# Side-chain changes in a minibinder against a Steinernema C6 domain

The target was a C6 domain-containing protein from Steinernema.

Target sequence: MEAPSSFIFETLCYHNTSLSSLRTCELCADTIMKIVELPLRKEIEVDEVMMGPEGCLQRRIGCNGAPNPTQTGLEWNMGAAGFTIGEPAMVEVELNCNELSQWVLTMENVKIPITSVSCFAG

Starting binder sequence: MKKKKIITISFLKSEDKVILGVLLELDNKFYFSKEIYDKDDEDETVEITFEIDGKEYTLEIDKNLGNYKGSGYLDEDDPTIDINGNRIR

Structure prediction before any mutation:
Amino acid sequence: MEAPSSFIFETLCYHNTSLSSLRTCELCADTIMKIVELPLRKEIEVDEVMMGPEGCLQRRIGCNGAPNPTQTGLEWNMGAAGFTIGEPAMVEVELNCNELSQWVLTMENVKIPITSVSCFAG
Amino acid sequence: MKKKKIITISFLKSEDKVILGVLLELDNKFYFSKEIYDKDDEDETVEITFEIDGKEYTLEIDKNLGNYKGSGYLDEDDPTIDINGNRIR
């Protein structure tokens, strides 16, 4: 076995691994801005990235509107991508990473790339 | 008496439908209403209603308004919601 240089051997292995493991739907980064500087906004308390069953990333986003909200929800892209309405105290939504490395919300069969989220409760 | 509030209006468009969502912030509370209509619907406007403290208020939205976030007014004597300072009749 030639270990002709660990650089060459490592470069070949890394290159092959990168080619085999780099689906664009596995490359979604933390690109969603969480907006909290508005009145009656709660922090996003649920933010978990996981591998989905089809080999693309999924992201669970949610918040708790307690105490005593009459409505808790998520505002997407400052309203341009609509809203997710939860129960009075809780809301959670799953986003999917698409083949353009965008976090995508599916709402009524519409797929929308998400760039910001805000939790409102009141 | 008119109360100022914050209104956010979203038009999500699919191939044949529009999903209109309206979020109203008033008196430290949020109210939400949604309508779904066909893109080829001939009406120029769509009416959205809110129930606030047991009373129904209406907002008539021009389908060509586009996504909107701004101030509006709620008239407790004539249960309508104005945006951009204009009364909706």

All structures and outcomes described here were computed predictions, not laboratory measurements.

## 1. I48V, S71Y and P79G

The starting binder served as the first working design. Its I48 (strand 4), S71 (strand 6) and loop residue P79 had no lasting contact with the target. With I48V, S71Y and P79G, predicted affinity seemed about the same. The new residues made no steady contact either, and the changes were not kept.

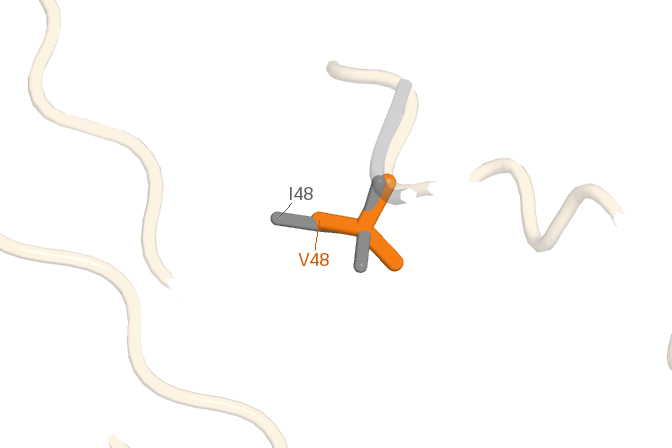
I48V, with the old side chain gray and the new one orange; target residues, blue in other close-ups, are too distant to appear. In every panel, a dashed line is a polar contact in that particular model; the text goes by what most predictions agree on, which may be fewer bonds.

## 2. K13R, L23F and E25D

On binder strand 2, L23 lay against target F83 and F120, and E25 against target L40; K13 on strand 1 grazed target V110. With K13R, L23F and E25D introduced, predicted affinity fell sharply. The complex could not be modelled reliably, leaving no contacts to explain the loss.

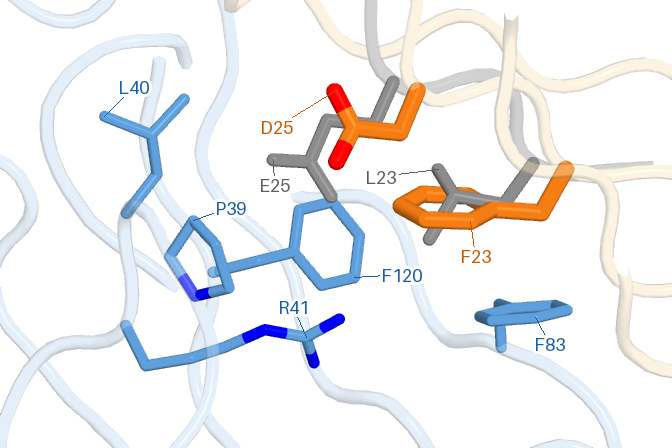
L23F and E25D beside target P39, L40, R41, F83 and F120.

## 3. S10V, S14P and F32V

The binder's S10 (strand 1) hydrogen-bonded to the backbone of target G79 and G82, loop residue S14 brushed target V110, and F32 (strand 3) covered target F83 and I85. Compared with the working design, the binder carrying S10V, S14P and F32V showed a large loss of predicted affinity.

V10 touched target G82 without the hydrogen bonds, while P14 and V32 met the same partners as their predecessors. Binder T8 lost target F83, and binder L12 lost target A81 and I112. Removing the serine hydroxyl may have loosened strand 1, although that change was not isolated.

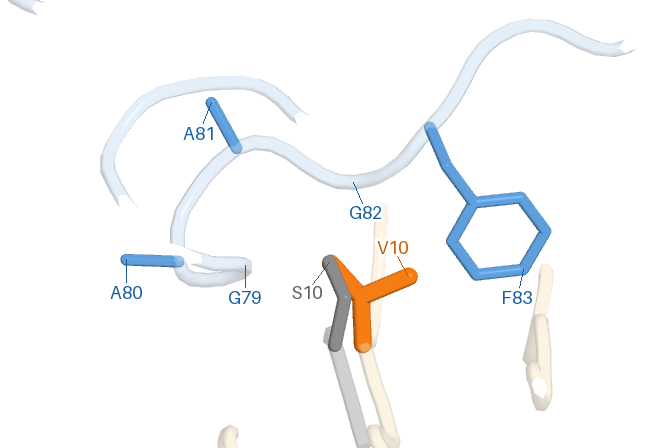
S10V beside target G79, A80, A81, G82 and F83.

## 4. S14G, L23F and F30Q

Binder F30, on strand 3, sat among target L40, Q71, F120 and A121. F30Q was combined with S14G, near target V110, and L23F, over target F83 and F120. Set against the working design, this variant was predicted to be a much weaker binder. No dependable arrangement emerged; lost nonpolar contact at position 30 and crowding at 23 were both plausible causes.

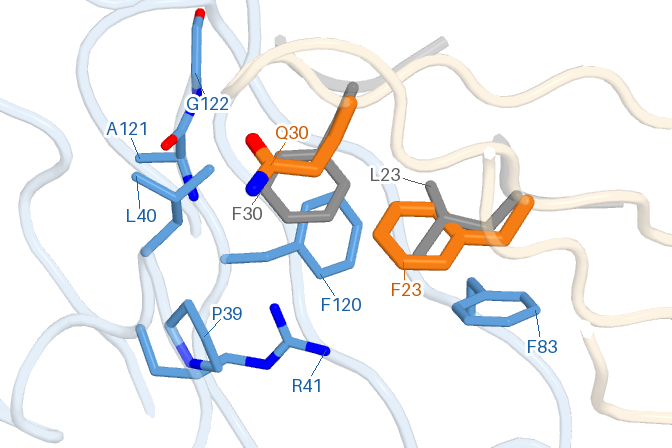
F30Q and L23F with target residues including L40, F83, F120 and A121.

## 5. L12M

L12M replaced a strand 1 leucine that rested on target A81, M107 and I112. The variant's modelled affinity appeared lower than that of the working design. Methionine kept those partners and added target G82, so the contacts did not explain the decline.

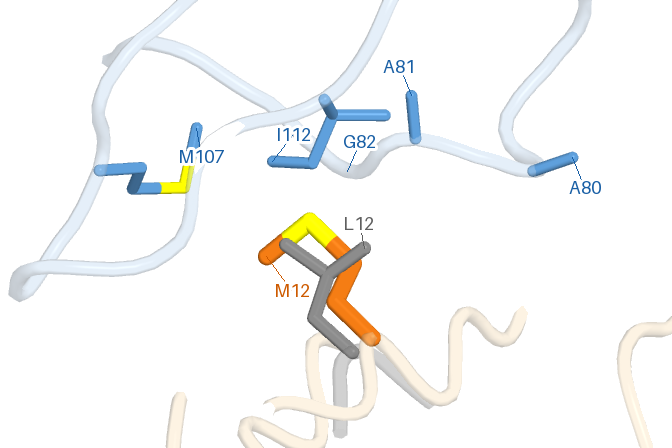
L12M among target A80, A81, G82, M107 and I112.

## 6. F32V

This design removed only the binder ring that covered target F83 and I85. With F32V introduced, computed affinity fell. Valine touched target I85 and F120 but no longer F83, and binder F30 traded target Q71 for R41. New contacts by binder T8 and N67 evidently did not compensate. A small, branched side chain probably covered this hydrophobic patch less well than a ring.

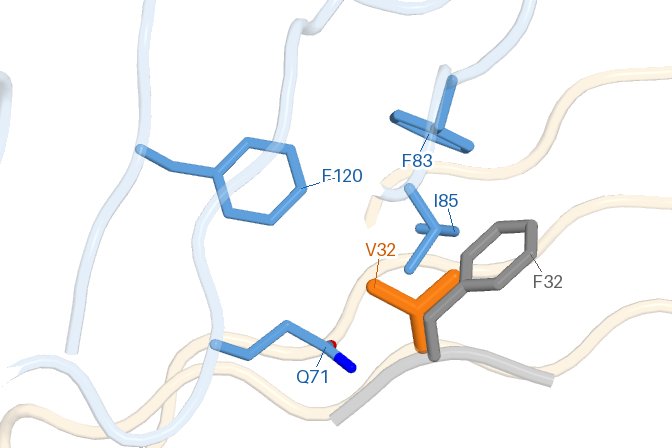
F32V beside target Q71, F83, I85 and F120.

## 7. G21Q

Binder G21, on strand 2, had no side chain and scarcely reached target F83. In comparison to the working design, the binder carrying G21Q showed a gain in predicted affinity. Glutamine both lay against target F83 and hydrogen-bonded to its backbone. It probably filled a vacant space with its methylene groups while its amide satisfied a polar backbone group. This variant became the working design.

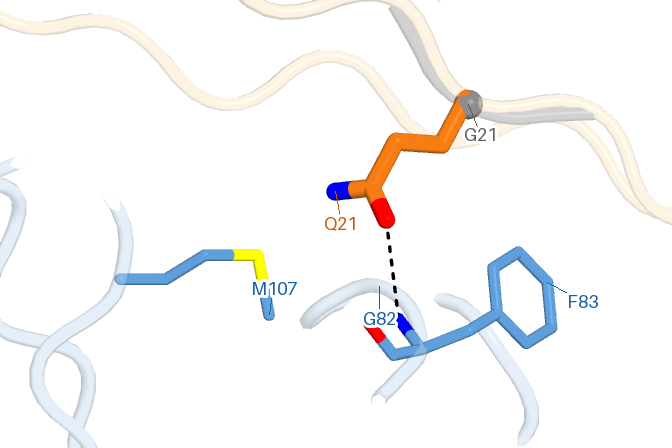
G21Q beside target G82, F83 and M107.

## 8. Q21V, L23M and I36V

Q21V replaced the glutamine bonded to target F83, L23M the leucine over target F83 and F120, and I36V a strand 3 residue that skimmed target E108. Set against the working design, the variant was predicted to bind far more weakly.

V21 still touched target F83 but could not form the hydrogen bond, M23 kept leucine's partners, and V36 had no steady contact. Binder S10 also lost its bond to target G82, and binder K29 its contact with target G122. The missing hydrogen bonds were a likely contributor.

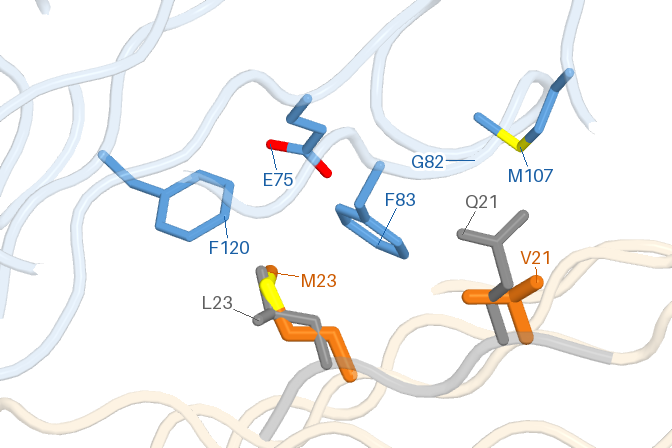
L23M and Q21V with target E75, G82, F83, M107 and F120.

## 9. L12V, F32L and K34R

Binder K34, on strand 3, formed a salt bridge with target E108. K34R was accompanied by L12V, facing target A81, M107 and I112, and F32L, facing target F83 and I85. Predicted affinity seemed lower than that of the working design.

R34 bonded to the backbone of target F83 instead of forming the bridge, V12 exchanged target M107 for V110, and L32 kept the ring's partners. Losing either the charge pair or the ring could have mattered.

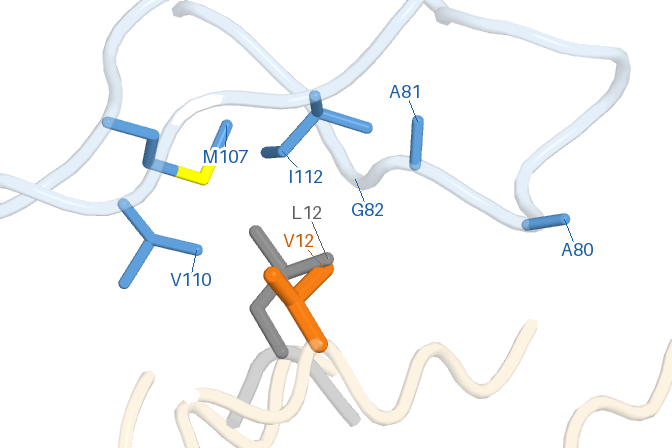
L12V with target residues including A81, M107, V110 and I112.

## 10. N28D

The binder's loop residue N28 leaned on target L40. With N28D introduced, predicted affinity held roughly steady. Aspartate, similar in shape, kept the contact, suggesting that its charge mattered little there. The change was not kept.

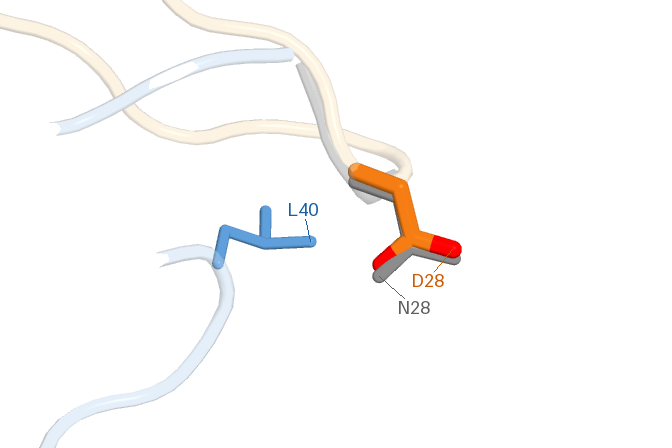
N28D beside target L40.

## 11. L23W, F30S and K34D

L23W enlarged the residue over target F83 and F120, F30S removed the ring spanning target L40, Q71 and F120 to G122, and K34D reversed the charge facing target E108. Relative to the working design, this binder showed a large loss of computed affinity.

W23 additionally reached target Q71 and I85, but S30 only grazed the target and D34 lost the salt bridge. Binder Q21 no longer packed against target F83, and binder S10 lost its bond to target G82. Extra bulk at one site apparently could not replace contacts spread across the sheet.

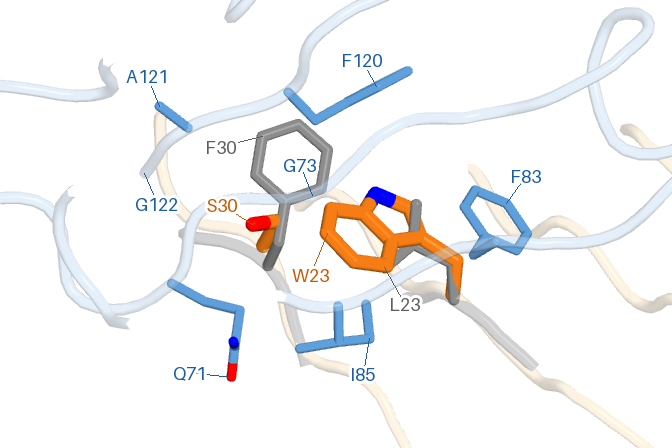
F30S and L23W with target residues including Q71, F83, I85 and F120.

## 12. F32Y

F32Y added a hydroxyl to the binder ring lying on target F83 and I85. Set against the working design, the variant was predicted to be a roughly equivalent binder and was not adopted. Tyrosine retained both contacts. Together with the valine result, this suggested that the position benefited from a broad aromatic surface.

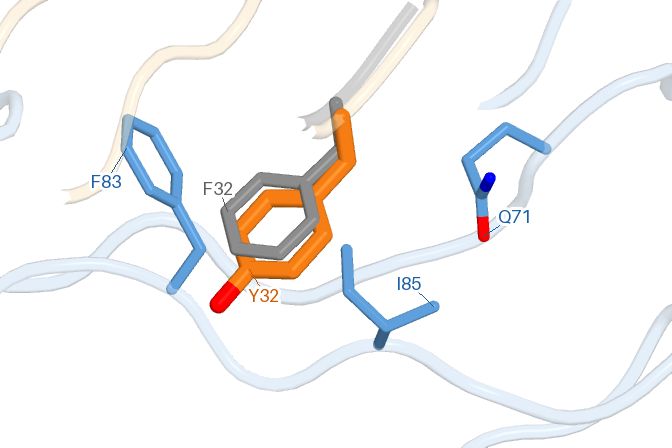
F32Y beside target Q71, F83 and I85.

## 13. L12N

L12N placed a polar amide where leucine had met target A81, M107 and I112. Modelled affinity appeared about the same as that of the working design, which kept leucine. N12 lost target M107, but binder Q21 picked it up, binder S10 gained a bond to the backbone of target A80, and binder I36 settled against target E108. These adjustments may have offset the loss.

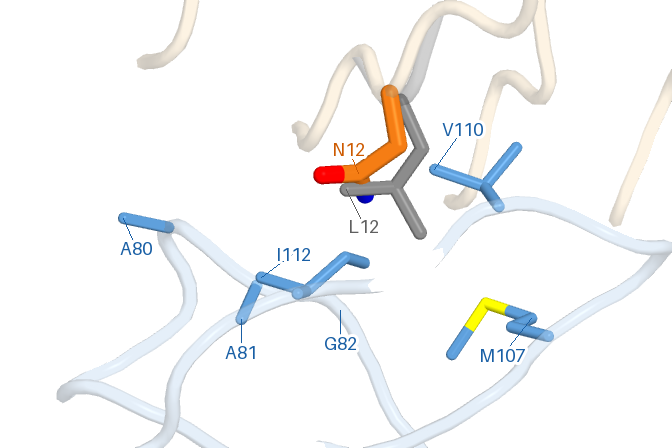
L12N with target residues including A81, M107 and I112.

## 14. P79G

The binder's loop residue P79 had no steady partner on the target. With P79G alone, predicted affinity stayed about level, and the change was set aside. Glycine likewise made no steady contact. Binder K69 came near the similarly charged target R41, without evident cost.

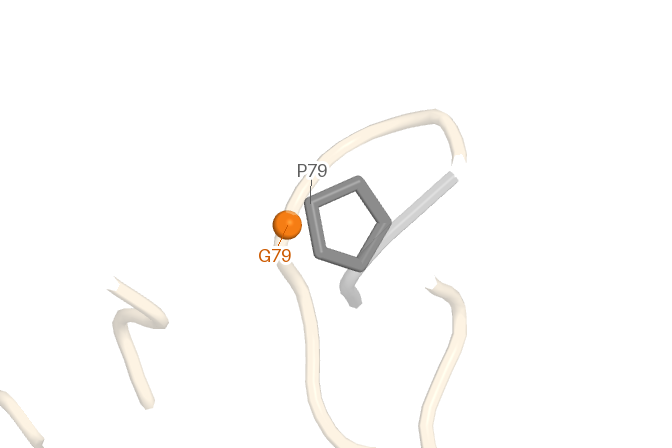
P79G, with the old binder superimposed on the new pose and no target residue near enough to draw.

## 15. Q21E, F30N and I36L

Binder Q21 bonded to target F83, F30 spanned target L40, Q71 and F120 to G122, and I36 lightly touched target E108. Compared with the working design, the binder carrying Q21E, F30N and I36L showed a loss of predicted affinity.

E21 and L36 preserved the earlier contacts. N30 packed only against target F120, though its backbone bonded to that of target G122, and binder E25 left target L40 for a salt bridge with target R41. Reduced nonpolar coverage was a likely cause, but the new charge at position 21 could also have contributed.

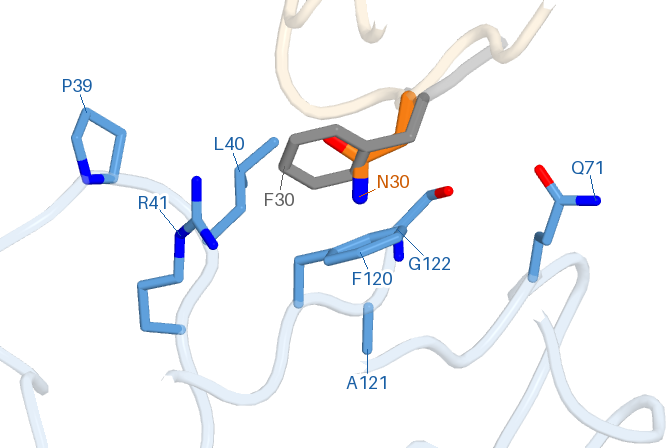
F30N with target residues including L40, R41, F120 and G122.

## 16. Q21L, L23F and F32K

Q21L, L23F and F32K all altered binder residues that touched target F83, the latter two also reaching target F120 and I85, respectively. Against the working design, this variant was predicted to be a far weaker binder. It could not be placed on the target with confidence. A lost amide, a bulkier residue at 23 and a charge on a hydrophobic patch were each possible reasons.

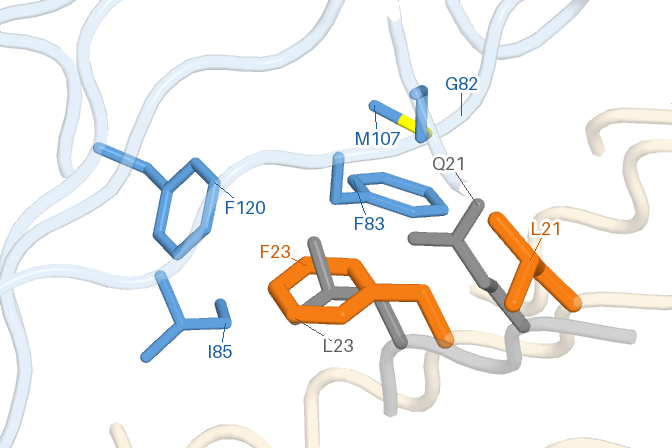
L23F and Q21L with target G82, F83, I85, M107 and F120.

## 17. S14F, L23Y and F30L

S14F enlarged the loop residue near target V110, L23Y enlarged the residue over target F83 and F120, and F30L removed the ring between target L40 and F120. Computed affinity appeared far lower than that of the working design. No trustworthy complex resulted. As in the other designs with a ring at position 23, crowding was possible but was not tested separately.

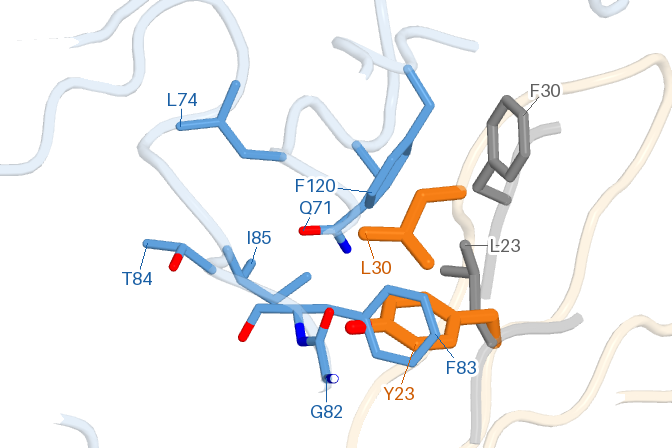
F30L and L23Y, superimposed on the earlier design's pose, with target residues including Q71, F83, I85 and F120.

## 18. K5A, F11Q and I48L

Binder K5 and F11, on strand 1, and I48, on strand 4, had no persistent target contacts. With K5A, F11Q and I48L introduced, predicted affinity rose, and all three changes were kept. None of the new residues steadily touched the target, so direct contacts did not explain the gain. An effect on the binder's own sheet was conceivable, but no single change could be credited.

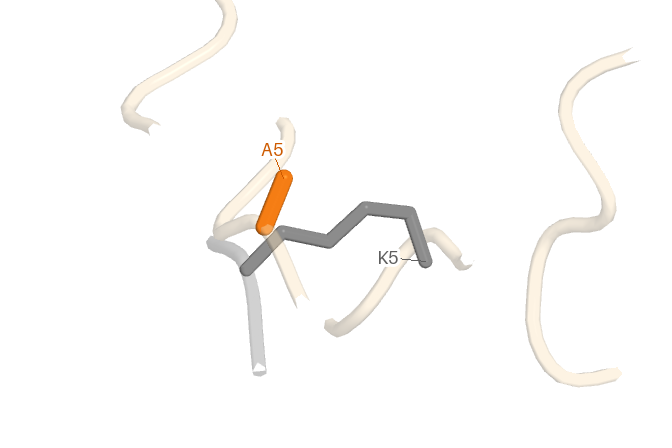
K5A, with no target residue near enough to draw.

## The best design and the target's preferences

Design 18, carrying K5A, F11Q, G21Q and I48L, was the best overall. Its interface was modelled with confidence, and it was predicted to bind better than the starting binder.

Final sequence: MKKKAIITISQLKSEDKVILQVLLELDNKFYFSKEIYDKDDEDETVELTFEIDGKEYTLEIDKNLGNYKGSGYLDEDDPTIDINGNRIR

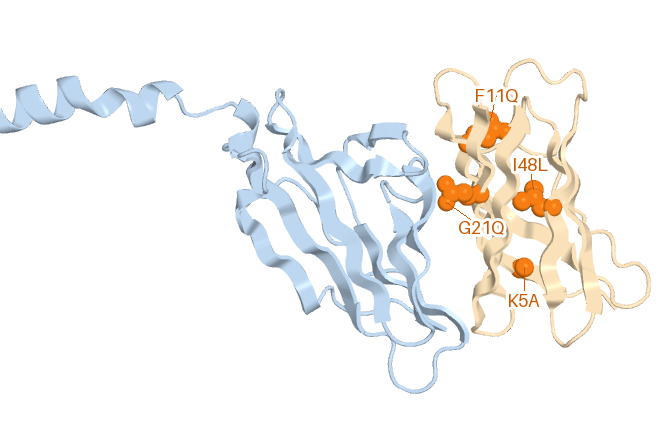
The final complex, with the target pale blue, the binder pale orange and the side chains that differ from the start as orange spheres.

The predictions favored a binder sheet that covered the target's hydrophobic surface while hydrogen-bonding to its exposed backbone. Nonpolar coverage came from leucine at 23, over target F83 and F120, phenylalanine at 30, between target L40 and F120, and phenylalanine or tyrosine at 32, over target F83 and I85. Polar anchors came from serine at 10, bonded to target G82, glutamine at 21, bonded to target F83, and lysines at 34 and 69, paired with target E108 and E75. The evidence was firmest at positions 21 and 32, which were changed singly; positions 10, 23, 30 and 34 changed only in combinations, and 69 never did.

The predictions tolerated asparagine at binder position 12 and aspartate at 28, but disfavored methionine at 12 and valine at 32. They also disfavored every combination that replaced the binder's S10, Q21, L23, F30 or K34. On the contact face, they favored keeping those anchors and filling the gap beside target F83 with a side chain able to both pack and hydrogen-bond.